# Designing a nanobody against a Moraxella YD repeat-containing protein

Target, a YD repeat-containing protein from Moraxella: MGYDNQTGQITSIDANGNLKTVAEMTNATSSNHQHQSNQQTHYTYESNSDRLSNIAIKDDKDNIIKATHYTYDNLGNPVMITTKDHKGDIINQRALTYTPDGQIKSIKDNDKLIATY

Starting nanobody, numbered sequentially rather than by an antibody scheme: QVQLQESGGGLVQAGGSLRLSCAASGQAFSEYTMGWFRQAPGKEREFVALIDRDGVIAYYADSVQGRFTISRDNAETTVYLQMNSLKPEDTAVYYCAANGSRFSITADAYDYWGQGTQVTVSS

All structures and binding outcomes here are computer predictions, and none comes from an assay.

## Y59F and F103I

With Y59F and F103I introduced, predicted binding improves. In CDR2, F59 gives up tyrosine's hydrogen bond to target H42 but still packs against target H42, A56 and I64, so the hydroxyl looks dispensable. In CDR3, I103 keeps the backbone hydrogen bonds to target I64 and H86, although it stops packing against H86. Neither mutation can be credited alone, and the pair becomes the running best.

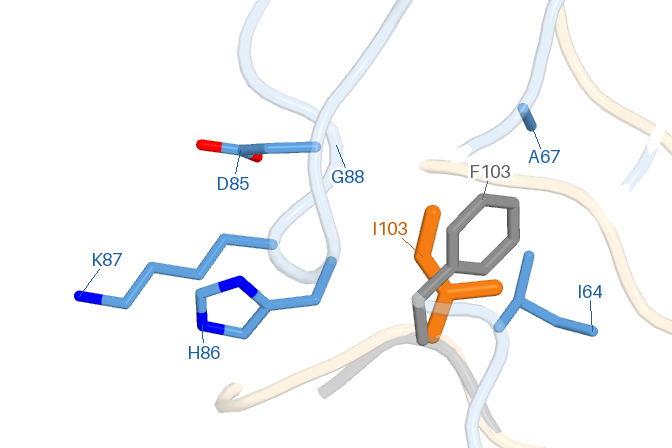
F103I near target I64, H86 and G88, with the old side chain gray, the new one orange and target residues blue. These views use one predicted model apiece and draw its polar contacts as dashes; the discussion ignores those that don't recur across predictions.

## D54F, F59T, I103L and S104A

For D54F, F59T, I103L and S104A, the predicted call is much weaker binding than the running best. No reliable pose emerges, so any explanation rests on the old contacts. Phenylalanine cannot replace D54's salt bridge to target K84, threonine lacks F59's broad ring, and alanine lacks S104's hydroxyl beside target D62 and N63.

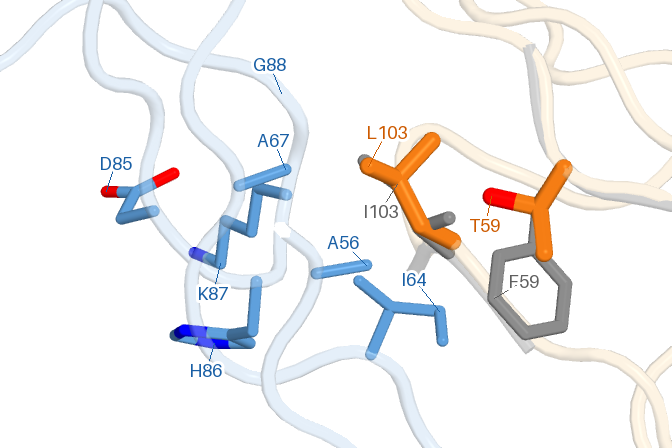
I103L and F59T laid onto the earlier pose, near target A56, I64 and H86.

## A28T, F59Y, I103S and T106S

Bearing A28T, F59Y, I103S and T106S, the binder is predicted to bind less strongly. Y59 recovers its hydrogen bond to target H42, while binder positions 28 and 106 have little or no contact. S103 holds only target I64, losing the backbone bond to H86 and the packing against G88, which makes it the likeliest culprit.

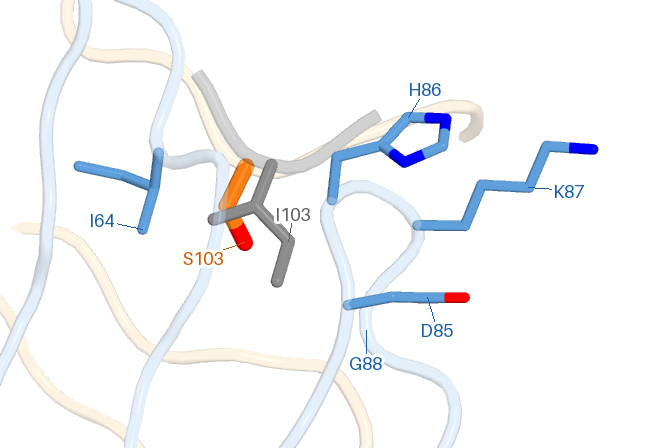
I103S beside target I64, H86 and G88.

## R102H

R102H comes out neutral for predicted binding. Histidine preserves arginine's hydrogen bond to target N63 and adds packing against N63 and H86, while binder S104 stops packing against N63. Arginine's full length and charge seem unnecessary here, but the running best keeps R102.

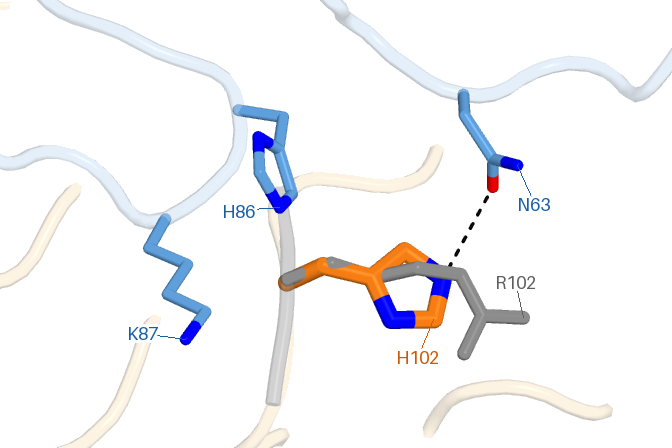
R102H near target N63, H86 and K87.

## S101Y and I103T

If S101Y and I103T go in, predicted binding drops sharply, and the complex has no dependable pose. S101 only grazes target K87, and a bulky ring may not fit there. Threonine also offers less nonpolar surface than isoleucine to target I64 and G88.

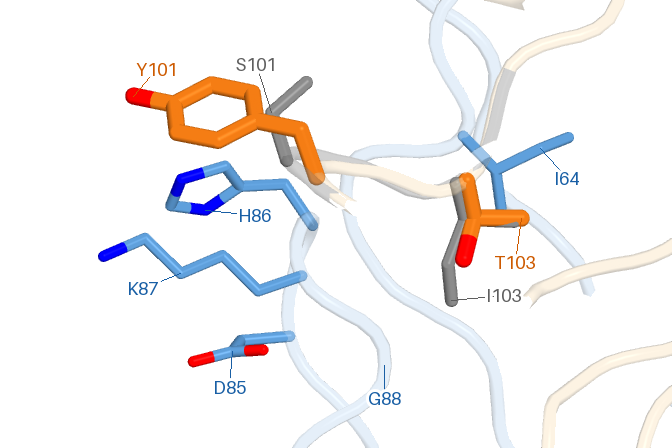
I103T and S101Y near target I64, H86, K87 and G88.

## S101D and I105Q

The call for S101D with I105Q is essentially unchanged predicted binding. D101 stays peripheral. Q105 retains the packing against target K58 and D62 and the backbone bond to D62, and adds a hydrogen bond to K58. Losses elsewhere, including binder S104's bond to target D62, may offset that gain. The pair is not kept.

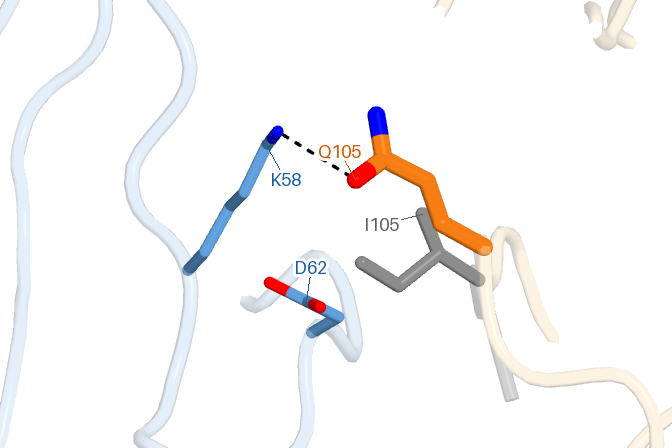
I105Q beside target K58 and D62.

## D54E and R102L

Carrying D54E and R102L, the nanobody is expected to bind far less strongly, and it finds no convincing pose. Leucine cannot make the side-chain hydrogen bond to target N63 that arginine and histidine both provide. E54 keeps its charge but shifts the reach toward target K84, so either mutation could contribute.

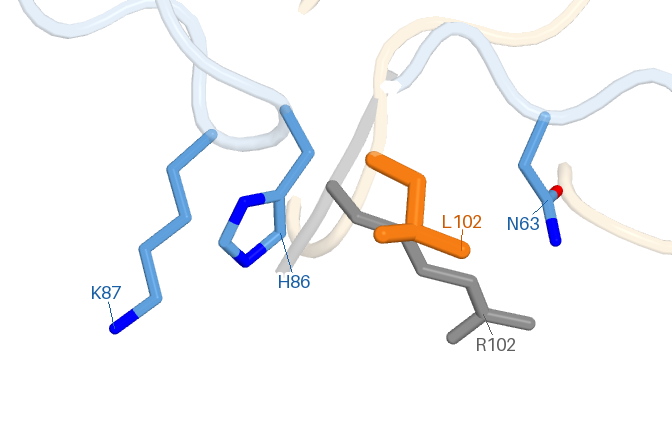
R102L near target N63, H86 and K87.

## T106S

Tested alone, T106S is favorable for predicted binding and joins the running best. Serine drops a methyl group, but like threonine it only brushes target K61 and D62. The contacts don't explain the gain.

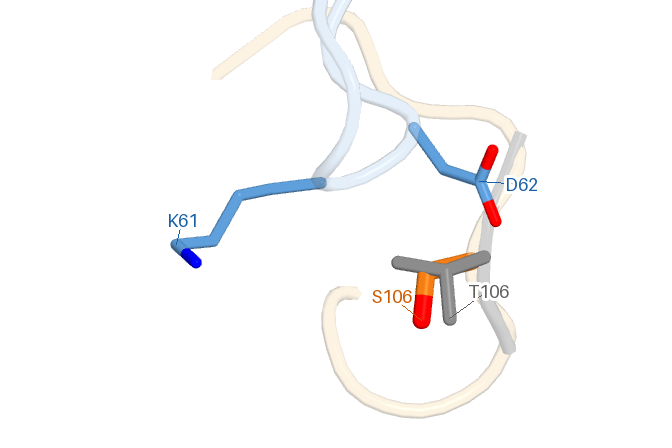
T106S beside target K61 and D62.

## S101A and S104H

Introduce S101A and S104H, and the predicted verdict is a large impairment. A101 remains marginal, and H104 keeps hydrogen bonds to target D62 and N63. However, binder R102 loses its bond to N63, and I103 its packing against target K87. The larger ring may be disturbing its CDR3 neighbors.

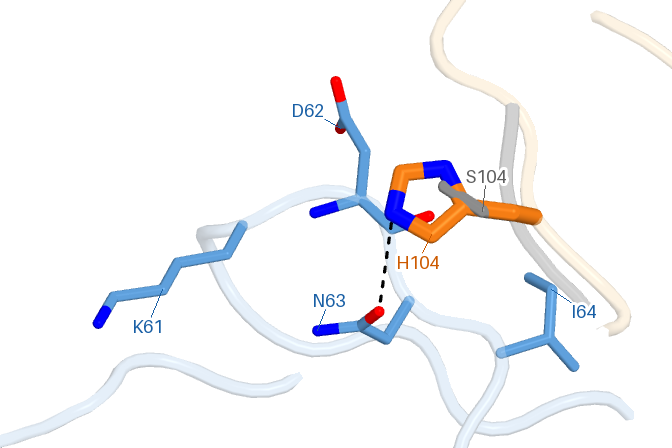
S104H against target K61, D62, N63 and I64.

## R53Y, V56L, F59Q and I105N

R53Y, V56L, F59Q and I105N together leave predicted binding far below the running best. Y53 reaches target G88 but loses arginine's salt bridge to D89 and hydrogen bond to the K87 backbone. Q59 leaves target H42, A56 and I64 for K58, which N105 no longer packs against. L56 adds contact with target T82, apparently too little to compensate.

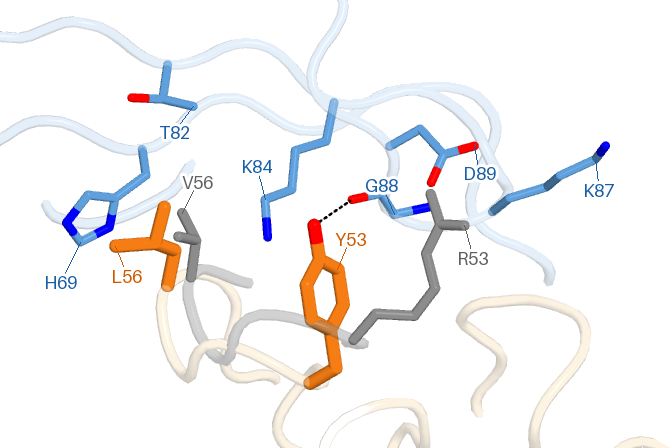
V56L and R53Y near target H69, T82, K84, G88 and D89.

## S101G and S104R

With S101G and S104R, the binder is predicted to hold the target less strongly. G101 makes no lasting contact. R104 still bonds to target N63, but its hydrogen bond to the target backbone moves from D62 to K61. Binder R102 again loses N63, as it does with H104, suggesting that large side chains at 104 compete for that partner.

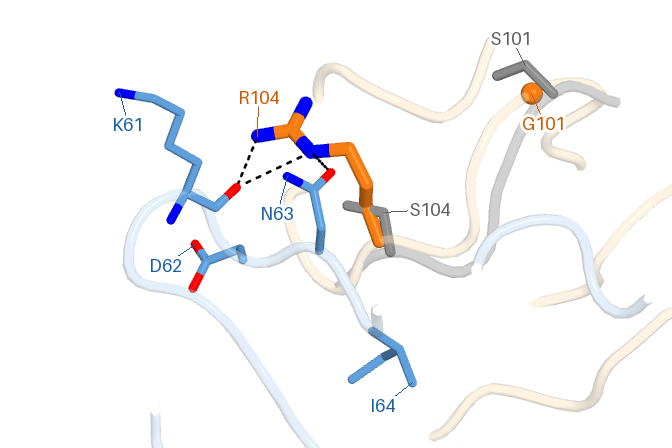
S104R and S101G, shown with target K61, D62, N63 and I64.

## D52M, D54E, S101N and I103D

The combination of D52M, D54E, S101N and I103D is strongly unfavorable in the prediction. M52 trades a salt bridge to target K84 for packing, whereas E54 keeps its bridge and N101 stays peripheral. D103 loses isoleucine's packing and the backbone bond to target H86, plausibly because a carboxylate suits the surface around target I64 poorly. Binder R53 also lets go of the target backbone.

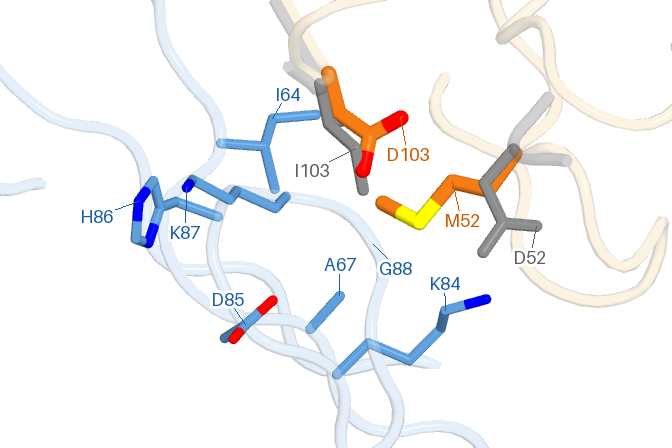
I103D and D52M near target I64, A67, K84 and H86.

## D52G and V56H

Adding D52G and V56H severely impairs predicted binding, leaving no trustworthy pose. Glycine removes a salt bridge to target K84 and may loosen CDR2. Histidine could also crowd the space where V56 meets target H69 and K84.

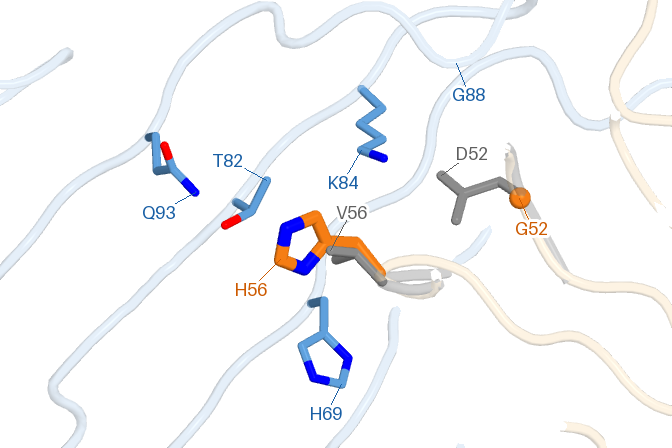
V56H and D52G laid onto the earlier pose, near target H69, T82 and K84.

## I57F, S101E, I103M and D108E

For I57F, S101E, I103M and D108E, the call is improved predicted binding, and this candidate becomes the running best. I57 packs only against target A67, whereas F57 also covers N54, A56 and I64. M103 retains the backbone bonds to target I64 and H86 and restores packing against H86. E101 barely meets the target, and E108 has no steady contact. Broader nonpolar coverage probably explains the gain, even though binder V56 loses its backbone bond to target H69.

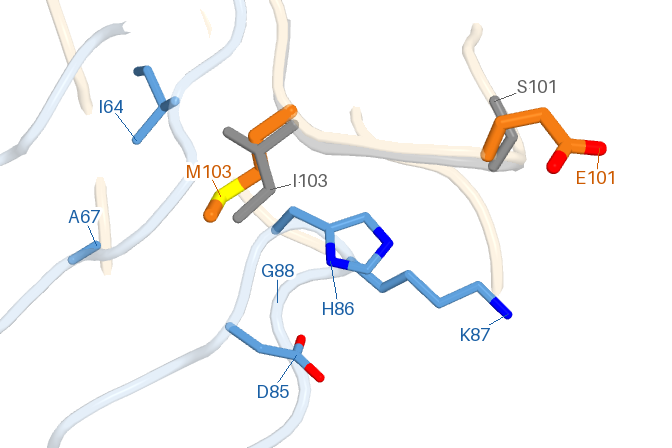
I103M and S101E near target I64, H86, K87 and G88.

## L50R, V56A, S104V and S106N

Bearing L50R, V56A, S104V and S106N, the nanobody is predicted to bind much less strongly and has no credible pose. R50 puts a long, charged side chain near nonpolar target I64, and V104 removes the hydroxyl beside target D62 and N63. Both are plausible causes, though the other mutations can't be excluded.

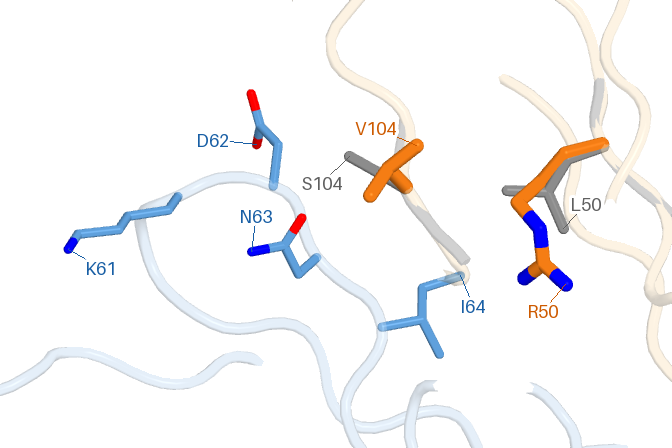
S104V and L50R laid onto the earlier pose, near target D62, N63 and I64.

## V56G

V56G on its own is neutral for predicted binding. Valine's packing against target H69 shrinks to glancing contact with H69 and K84, so this side chain seems to contribute little in the current design. The running best retains V56.

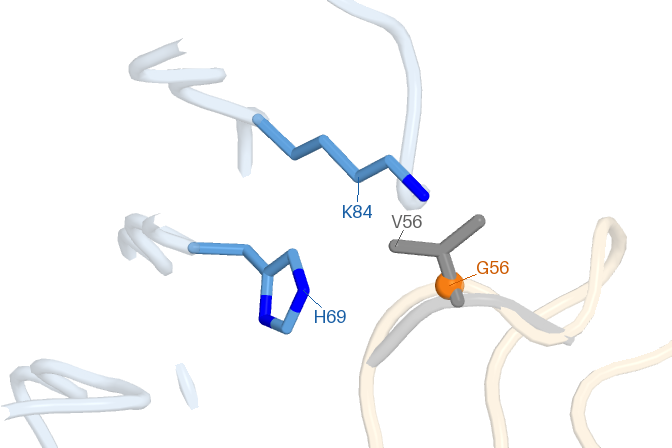
V56G beside target H69 and K84.

## L50V, F59A, I105N and S106I

If L50V, F59A, I105N and S106I are introduced, predicted binding falls steeply and no reliable pose remains. Binder positions 50 and 106 have only light contacts to lose. The likelier trouble is that A59 removes the ring covering target H42, A56 and I64, while the shorter, polar N105 may lose target K58, as it did earlier.

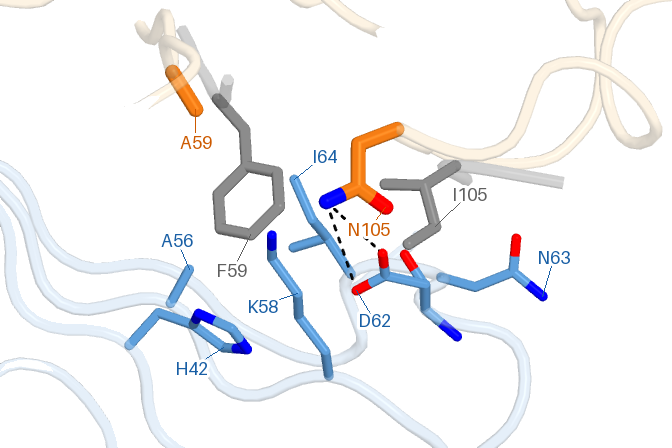
I105N and F59A near target H42, A56, K58, D62 and I64.

## R53N, F57M, M103N and S106R

R53N, F57M, M103N and S106R give far weaker predicted binding than the running best, without a dependable pose. N53 cannot form a salt bridge with target D89, and M57 and N103 replace side chains that cover target I64. The blame can't be assigned to any one mutation.

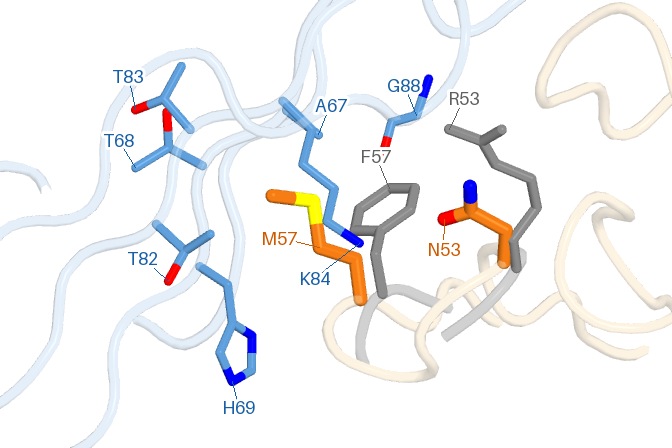
F57M and R53N near target A67, H69, K84 and G88.

## I105P

With I105P, the binder is predicted to bind far less strongly. Proline has no backbone NH to donate and restricts loop shape. The backbone bond to target D62 disappears, along with the packing against K58. In CDR2, binder F57 also slides off target A56 and I64, suggesting that this CDR3 position helps seat the whole interface.

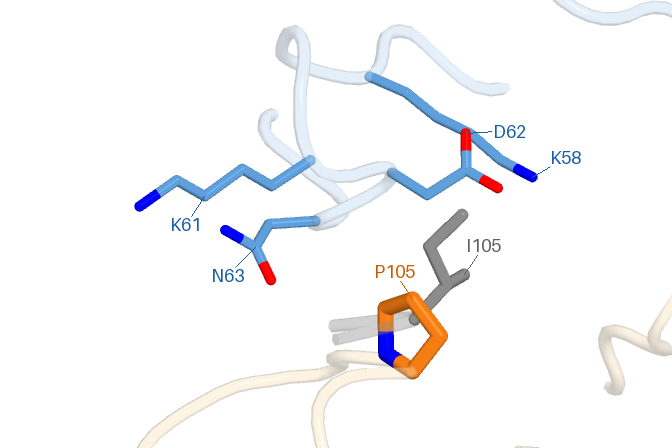
I105P beside target K58, K61, D62 and N63.

## The overall best

The best design carries I57F, Y59F, S101E, F103M, T106S and D108E: QVQLQESGGGLVQAGGSLRLSCAASGQAFSEYTMGWFRQAPGKEREFVALIDRDGVFAFYADSVQGRFTISRDNAETTVYLQMNSLKPEDTAVYYCAANGERMSISAEAYDYWGQGTQVTVSS

Its predicted binding is far better than the starting nanobody's, and its modelled interface is moderately confident.

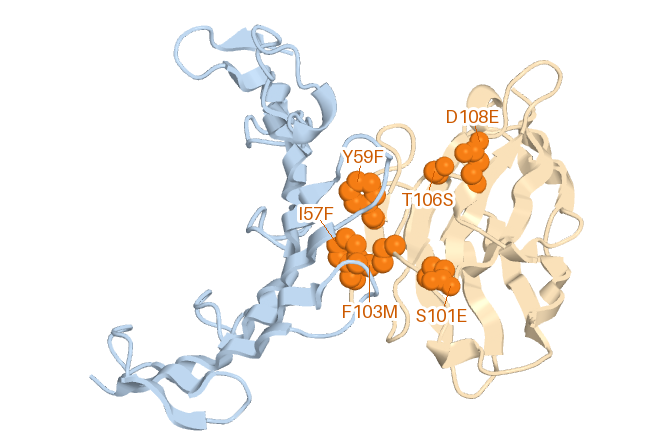
The final complex, with the target pale blue, the binder pale orange and side chains that differ from the start as orange spheres.

## What this target wants

In CDR2, the predictions favor acidic binder residues at 52 and 54 facing target K84, arginine at 53 facing target D89, and phenylalanines at 57 and 59 covering the patch around target A56 and I64.

In CDR3, they favor backbone pairing of binder 103 with target I64 and H86, and of binder 105 with target D62. Methionine or isoleucine suits 103, and isoleucine suits 105, where glutamine also appears tolerated. Position 102 seems to need a hydrogen-bonding partner for target N63. Serine is preferred at 104 and, for reasons the contacts don't reveal, at 106.

The clearest thing to avoid is proline at 105. Candidates that remove the CDR2 charges, lose the ring at 59, put small polar residues at 103 or enlarge 104 also fare worse in the predictions, but those mutations come in groups, so their individual costs remain uncertain.